Biochemist: The target is the protein ApaG: MVTEITEGVKVSVEAVYQPEYSNPENEHFMFAYKITIENMGNYSVQLLRRHWFIFDSTGTHREVEGEGVVGQQPIIAPGQQYEYVSGCNLKSDMGSMAGSYQMLKEIDGSLFDVAIPKFNLMPDHKLN

The starting design is an 85-residue minibinder: QKELEKLFKEIEEKLKKYLPKEEAENLIKEAEAYLALELANAEIHNSSISVAYANFLAFLKEFKKKIEKGDLEGLEKLLEEYFPV

The predicted pose of the binder on its target:
Amino acid sequence: MVTEITEGVKVSVEAVYQPEYSNPENEHFMFAYKITIENMGNYSVQLLRRHWFIFDSTGTHREVEGEGVVGQQPIIAPGQQYEYVSGCNLKSDMGSMAGSYQMLKEIDGSLFDVAIPKFNLMPDHKLN
Amino acid sequence: QKELEKLFKEIEEKLKKYLPKEEAENLIKEAEAYLALELANAEIHNSSISVAYANFLAFLKEFKKKIEKGDLEGLEKLLEEYFPV
Repeated sequence: MVTEITEGVKVSVEAVYQPEYSNPENEHFMFAYKITIENMGNYSVQLLRRHWFIFDSTGTHREVEGEGVVGQQPIIAPGQQYEYVSGCNLKSDMGSMAGSYQMLKEIDGSLFDVAIPKFNLMPDHKLN
Repeated sequence: QKELEKLFKEIEEKLKKYLPKEEAENLIKEAEAYLALELANAEIHNSSISVAYANFLAFLKEFKKKIEKGDLEGLEKLLEEYFPV
């Protein structure tokens, strides 16, 4: 689990290889990740957009940007958290993800970016 | 759940008319993973499981429709929309 805090917003990530949804002989490796976003600040924030940088050890880099997460733009009140799961497939069994969320501060309508800490995509047996 | 298994088989067979076997198999695996993620998010958010299944069925029907029309560009766009990172 990796964690980073930006302007009172804590982002934690856990990633797990999914053998049942992978097909290594077809160069298809599925990873699931769970993200927990905790608002430790004094004002509600709304997650508006996500921006991902994805590295596959094949040498491929992907960039993904879009509105919300899993079809939602959650409003996270002070002391509350939002949790979701999503997935990423790679053509190899090793890579990484990092990125940011664009947040709206509800009190004054200002925007700020919250870092998503870099995390590795690899099966547990490769962690040694 | 028998209805869902039948629909997956039908979609895989149709995909193989337009895609190599390996790519069709990978897309089915991806669709199965998407369903699992939808169910997991429903549990996390205390949402209805039946709504999650309904959403997935709606996606599969649109996916099948794109395949039947041979609309490969629309198929890729649909996948990006429903399988977001």

Where do they meet?

Structural biologist: The binder's second helix runs from a helical stretch of the target, around Y21 and N26, across strands carrying M30, Y82 and V85. The binder's tail reaches target R50, W52 and I54. Every structure and binding effect we discuss is computed, not measured.

Biochemist: Take the starting design as the parent. What does K29E+N41M do?

Structural biologist: It is predicted to destabilize the complex severely. In helix 2, K29 hydrogen-bonded to the backbone of target E20, and N41 to that of target V85. Methionine's side chain cannot donate that bond, and glutamate may repel target E20, but the mutant has no reliable placement to check.

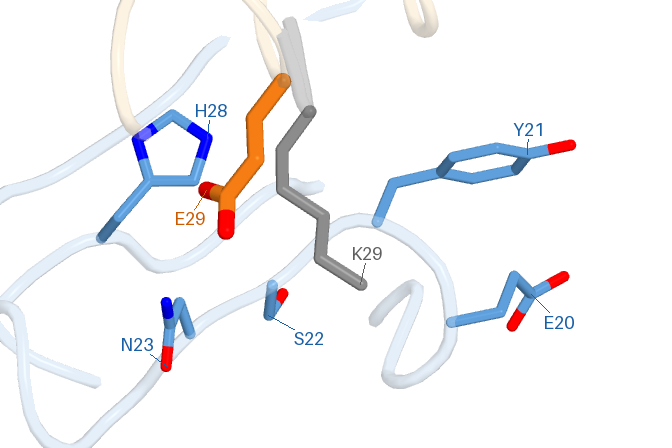
K29E overlaid on the parent's pose near target E20 and Y21, with the old side chain gray, the new orange and the target blue. In every panel, a dashed line is a polar contact in that particular model; some don't hold up in repeat predictions, and the text doesn't count them.

Biochemist: And N41L+H45V+V85Y?

Structural biologist: This mutant is expected to reduce affinity sharply, and its position is uncertain. It removes the side chains bonding to target V85, Y82 and E83. At the binder's tip, tyrosine may also crowd the spot valine occupied against target W52, I54 and V64.

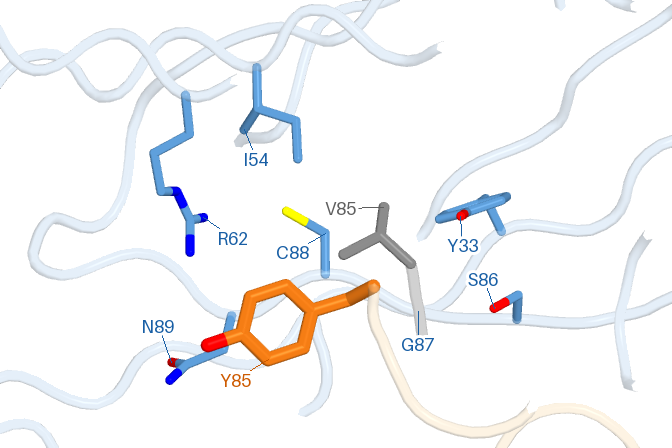
V85Y with target Y33, I54 and R62.

Biochemist: What about E12K+A36K?

Structural biologist: The pair is predicted to boost binding and becomes the parent. A36 simply rested on target Y21; lysine keeps that contact and reaches target E20 for a salt bridge. That is the likelier cause, since position 12, in helix 1, has no lasting target contact either way.

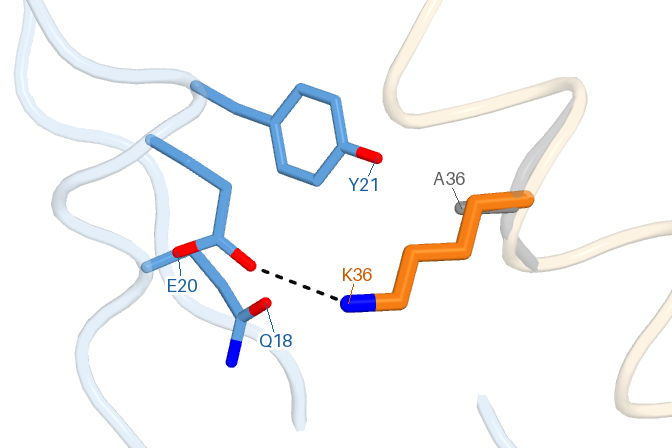
A36K with target Q18, E20 and Y21.

Biochemist: Then E25R+K36N+I44N?

Structural biologist: It is expected to hurt badly. All three helix 2 positions now only graze the target. Residue 25 loses its hydrogen bond to target N26, residue 36 its salt bridge, and residue 44 its packing against target E83. Asparagine is probably too short to replace lysine, though the blame may be shared.

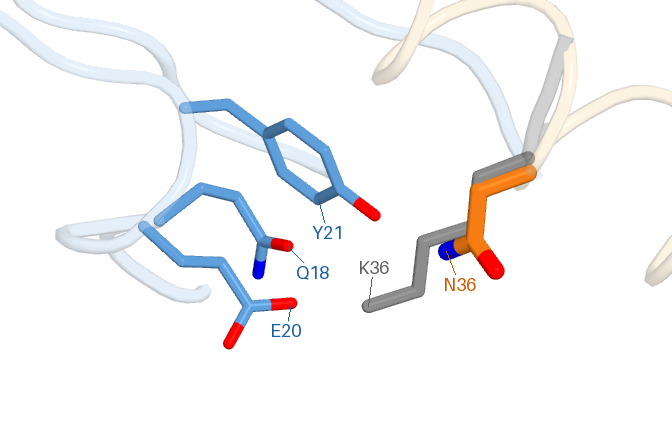
K36N with target Q18, E20 and Y21.

Biochemist: How does I11V+K29G+A33L fare?

Structural biologist: It is expected to enhance affinity, so all three are carried forward. Leucine extends alanine's contacts with target Y21 and M30 to Q18, plausibly burying more nonpolar surface. Glycine gives up lysine's hydrogen bonds to target S22 and N23, but may let the helix settle differently: binder E30 leaves target N89 and now bonds to H28. Position 11 stays off the interface.

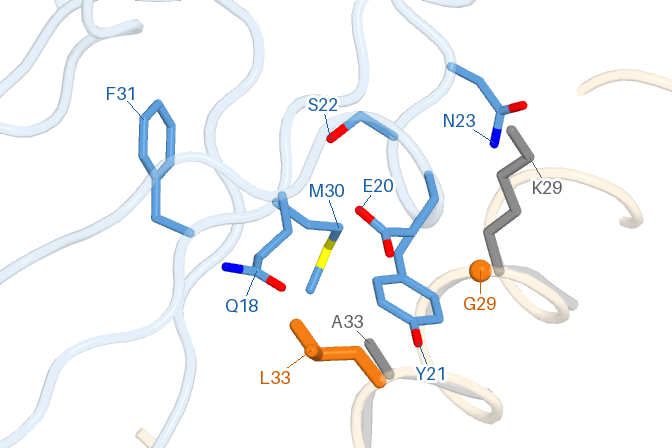
A33L and K29G with target Q18, Y21, N23 and M30.

Biochemist: And E22G+E30Q?

Structural biologist: Predicted binding is about unchanged, so the parent stays. Glutamine preserves glutamate's hydrogen bond to target H28 and its contact with M30, suggesting the charge is dispensable. Residue 22's backbone bond moves from target N26 to N23.

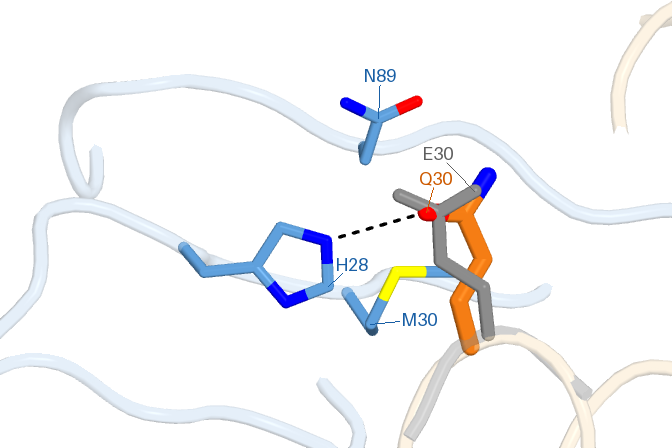
E30Q with target H28, M30 and N89.

Biochemist: What happens with D71E+V85I?

Structural biologist: It is expected neither to help nor to hurt. Isoleucine, branched and nonpolar like valine, keeps the backbone bond to target R50 and lies against W52 and I54. Binder Y34 gains a bond to the backbone of target G87, while loop position 71 remains out of contact.

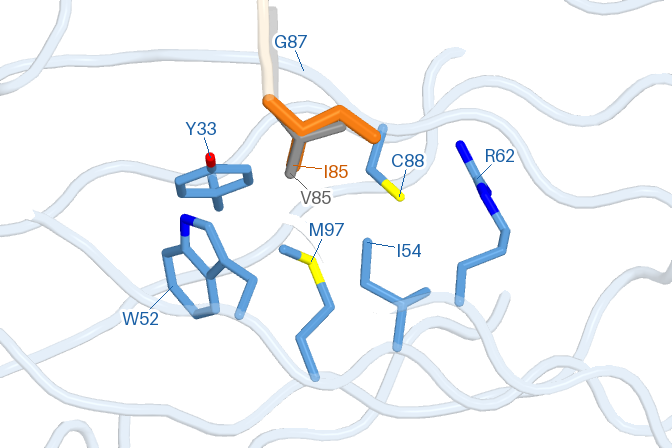
V85I with target Y33, W52 and I54.

Biochemist: And E22G+K65E+V85I?

Structural biologist: Expected affinity stays near the parent's. G22 only brushes the target, and position 65, in helix 3, makes no lasting contact. I85 sits against target I54 and V64, and binder Y34 again bonds to target G87.

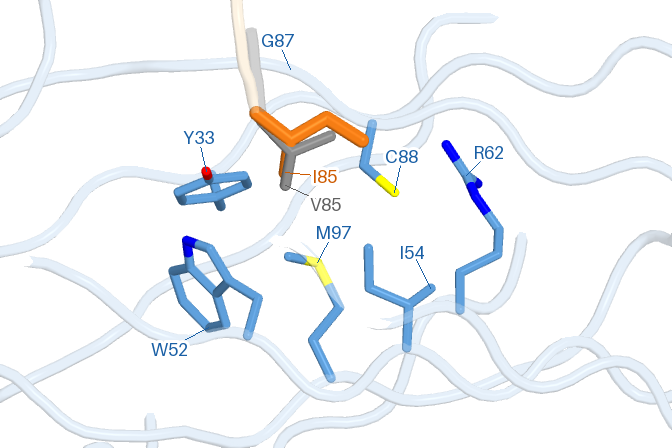
V85I with target W52, I54 and R62.

Biochemist: What of Y34F+S47I+V85I?

Structural biologist: This combination is predicted to diminish binding. I85 keeps valine's contacts and adds target C88. Since both earlier V85I mutants were tolerated, suspicion falls on the other substitutions, though neither position steadily touches the target in the parent or here. Phenylalanine lacks the hydroxyl for the bond to target G87 seen in those mutants, but the contacts don't settle the cause.

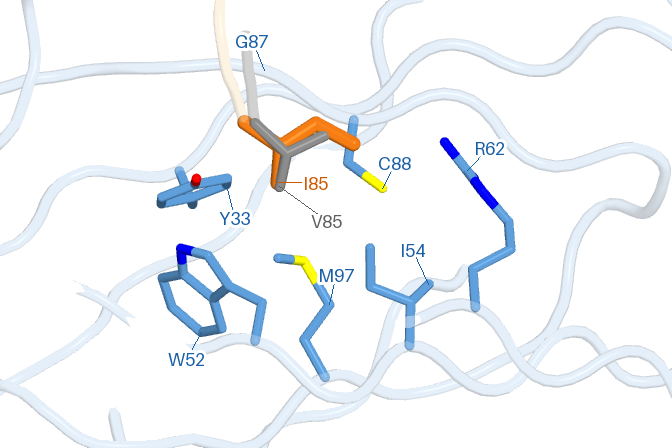
V85I with target W52, I54 and C88.

Biochemist: How about E22T+N26W?

Structural biologist: The pair is expected to hurt. Threonine still touches target N26 but loses the backbone bond. Tryptophan stays against target H28 and bonds to it instead of target N26, which binder E25 also releases. The bulky ring may disturb this polar cluster.

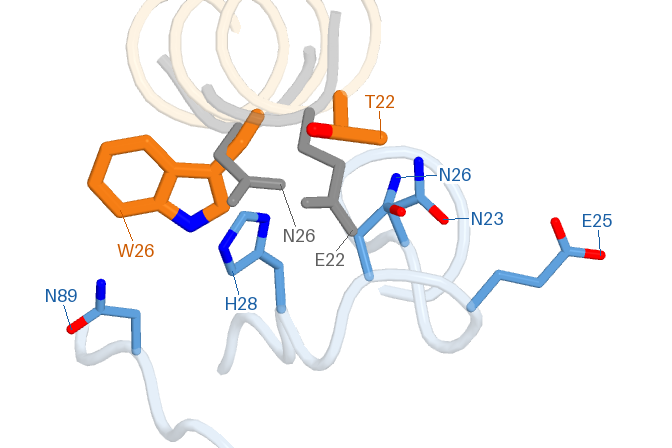
N26W and E22T with target N23, N26 and H28.

Biochemist: And E30A+L33M?

Structural biologist: Affinity is expected to fall. Methionine retains leucine's partners and adds target A32, whereas alanine abandons target H28 and M30. The loss at position 30 seems the likelier cost.

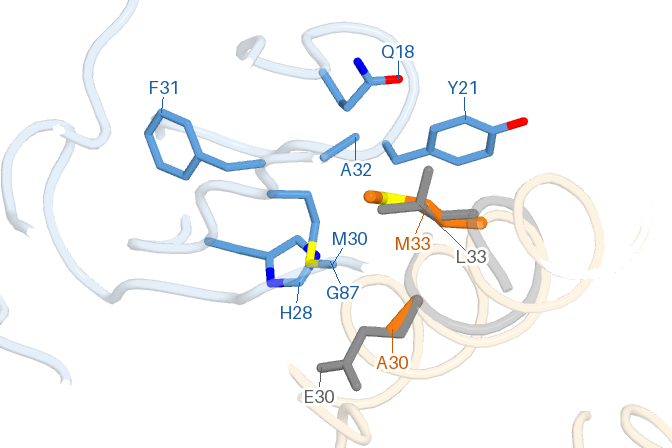
L33M and E30A with target Y21, H28, M30 and A32.

Biochemist: What does G74K+V85A do?

Structural biologist: It is predicted to destabilize the complex. The tail shifts: alanine leaves target I54 and V64 for V69 and V70, making new backbone bonds. Those apparently cannot replace valine's nonpolar packing. Position 74 is off the interface, although losing glycine could affect helix 4.

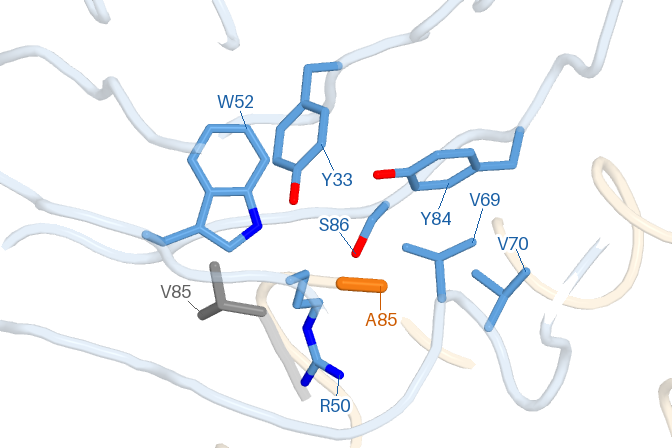
V85A with target W52, V69 and V70.

Biochemist: And L37K+A40Y?

Structural biologist: A steep drop in binding is predicted. Lysine keeps leucine's contacts with target V85 and S86 but loses A32. Tyrosine presses on target V85, which alanine only skimmed. A charge on this nonpolar patch, crowding by the ring, or both could be responsible.

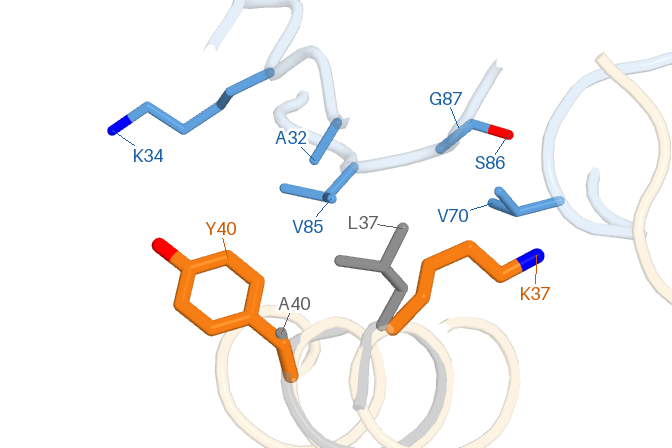
L37K and A40Y with target A32, V85 and S86.

Biochemist: What about E25Q+I44M?

Structural biologist: Predicted stability hardly moves. Glutamine keeps the bonds to target N23 and N26 while removing a negative charge near target E25. Methionine extends isoleucine's contact with target E83 to Y84 and V85. Lost bonds from binder residues 22, 26 and 36 may offset those gains.

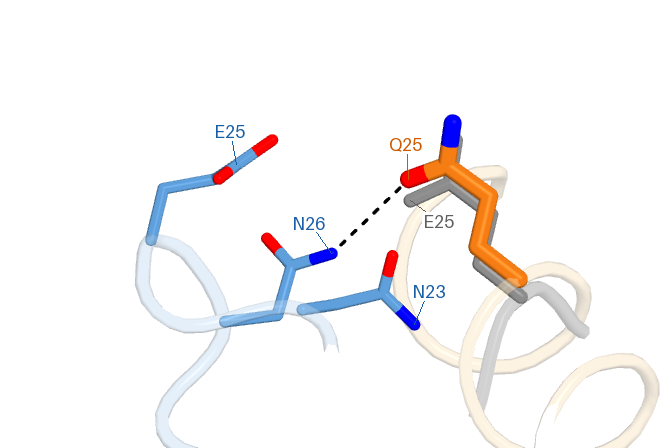
E25Q with target N23, E25 and N26.

Biochemist: How does E30R+L33Y do?

Structural biologist: It is expected to reduce affinity greatly. Arginine still touches target H28 but loses the hydrogen bond and the contact with target M30. Tyrosine meets the same residues as leucine, yet its bulk may displace the helix, as binder E22 and E25 lose their backbone bonds.

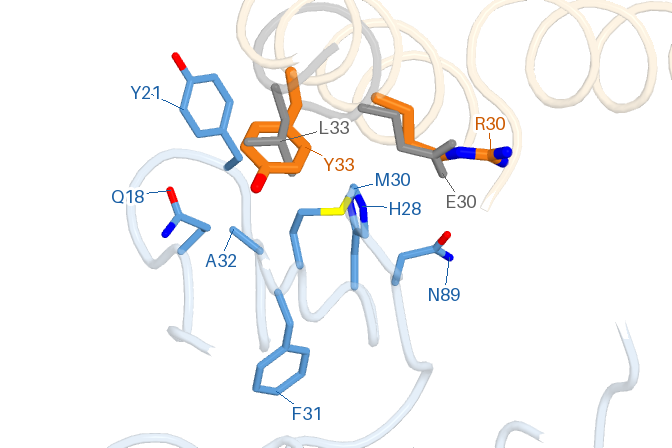
L33Y and E30R with target Y21, H28 and M30.

Biochemist: And E30A+L33E+L37E?

Structural biologist: This mutant is predicted to destabilize the complex drastically, with no dependable binding arrangement. It removes the side chain bonding to target H28 and puts carboxylates where leucines covered target Y21, M30, A32 and V85. Burying charges there is probably costly.

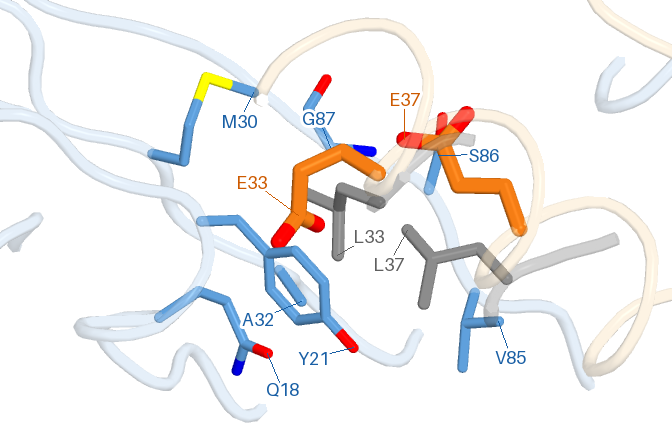
L33E and L37E overlaid on the parent's pose near target Y21, M30, A32 and V85.

Biochemist: Which design is best overall?

Structural biologist: The one carrying I11V+E12K+K29G+A33L+A36K. It is predicted to bind far better than the start, with a confidently modelled interface: QKELEKLFKEVKEKLKKYLPKEEAENLIGEAELYLKLELANAEIHNSSISVAYANFLAFLKEFKKKIEKGDLEGLEKLLEEYFPV

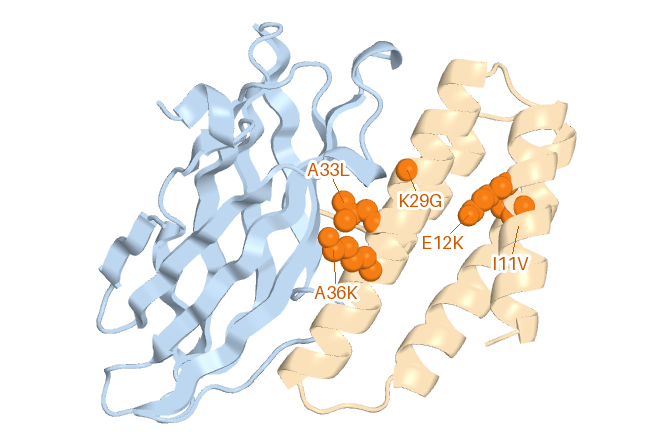
The final complex, with the target pale blue, the binder pale orange and side chains that differ from the start as orange spheres.

Biochemist: So what does this target want from a binder?

Structural biologist: The predictions favor leucines at binder positions 33 and 37, covering target Y21, M30, A32 and V85, and lysine at 36, against target Y21 and within reach of Q18 or E20. Position 30 suits glutamate or glutamine, bonding to target H28, and 29 can be glycine alongside L33. The best design keeps polar residues at 25 and 26 near target N26, and N41 and H45 bonding to the strand from target Y82 to V85. Isoleucine or methionine fits at 44, and valine or isoleucine at 85, by target W52 and I54.

The predictions disfavor charges at 33 or 37, large rings at 26, 33, 40 or 85, alanine at 30 or 85, and nonpolar replacements at 41 or 45. Every substitution came with others, so these preferences are inferences.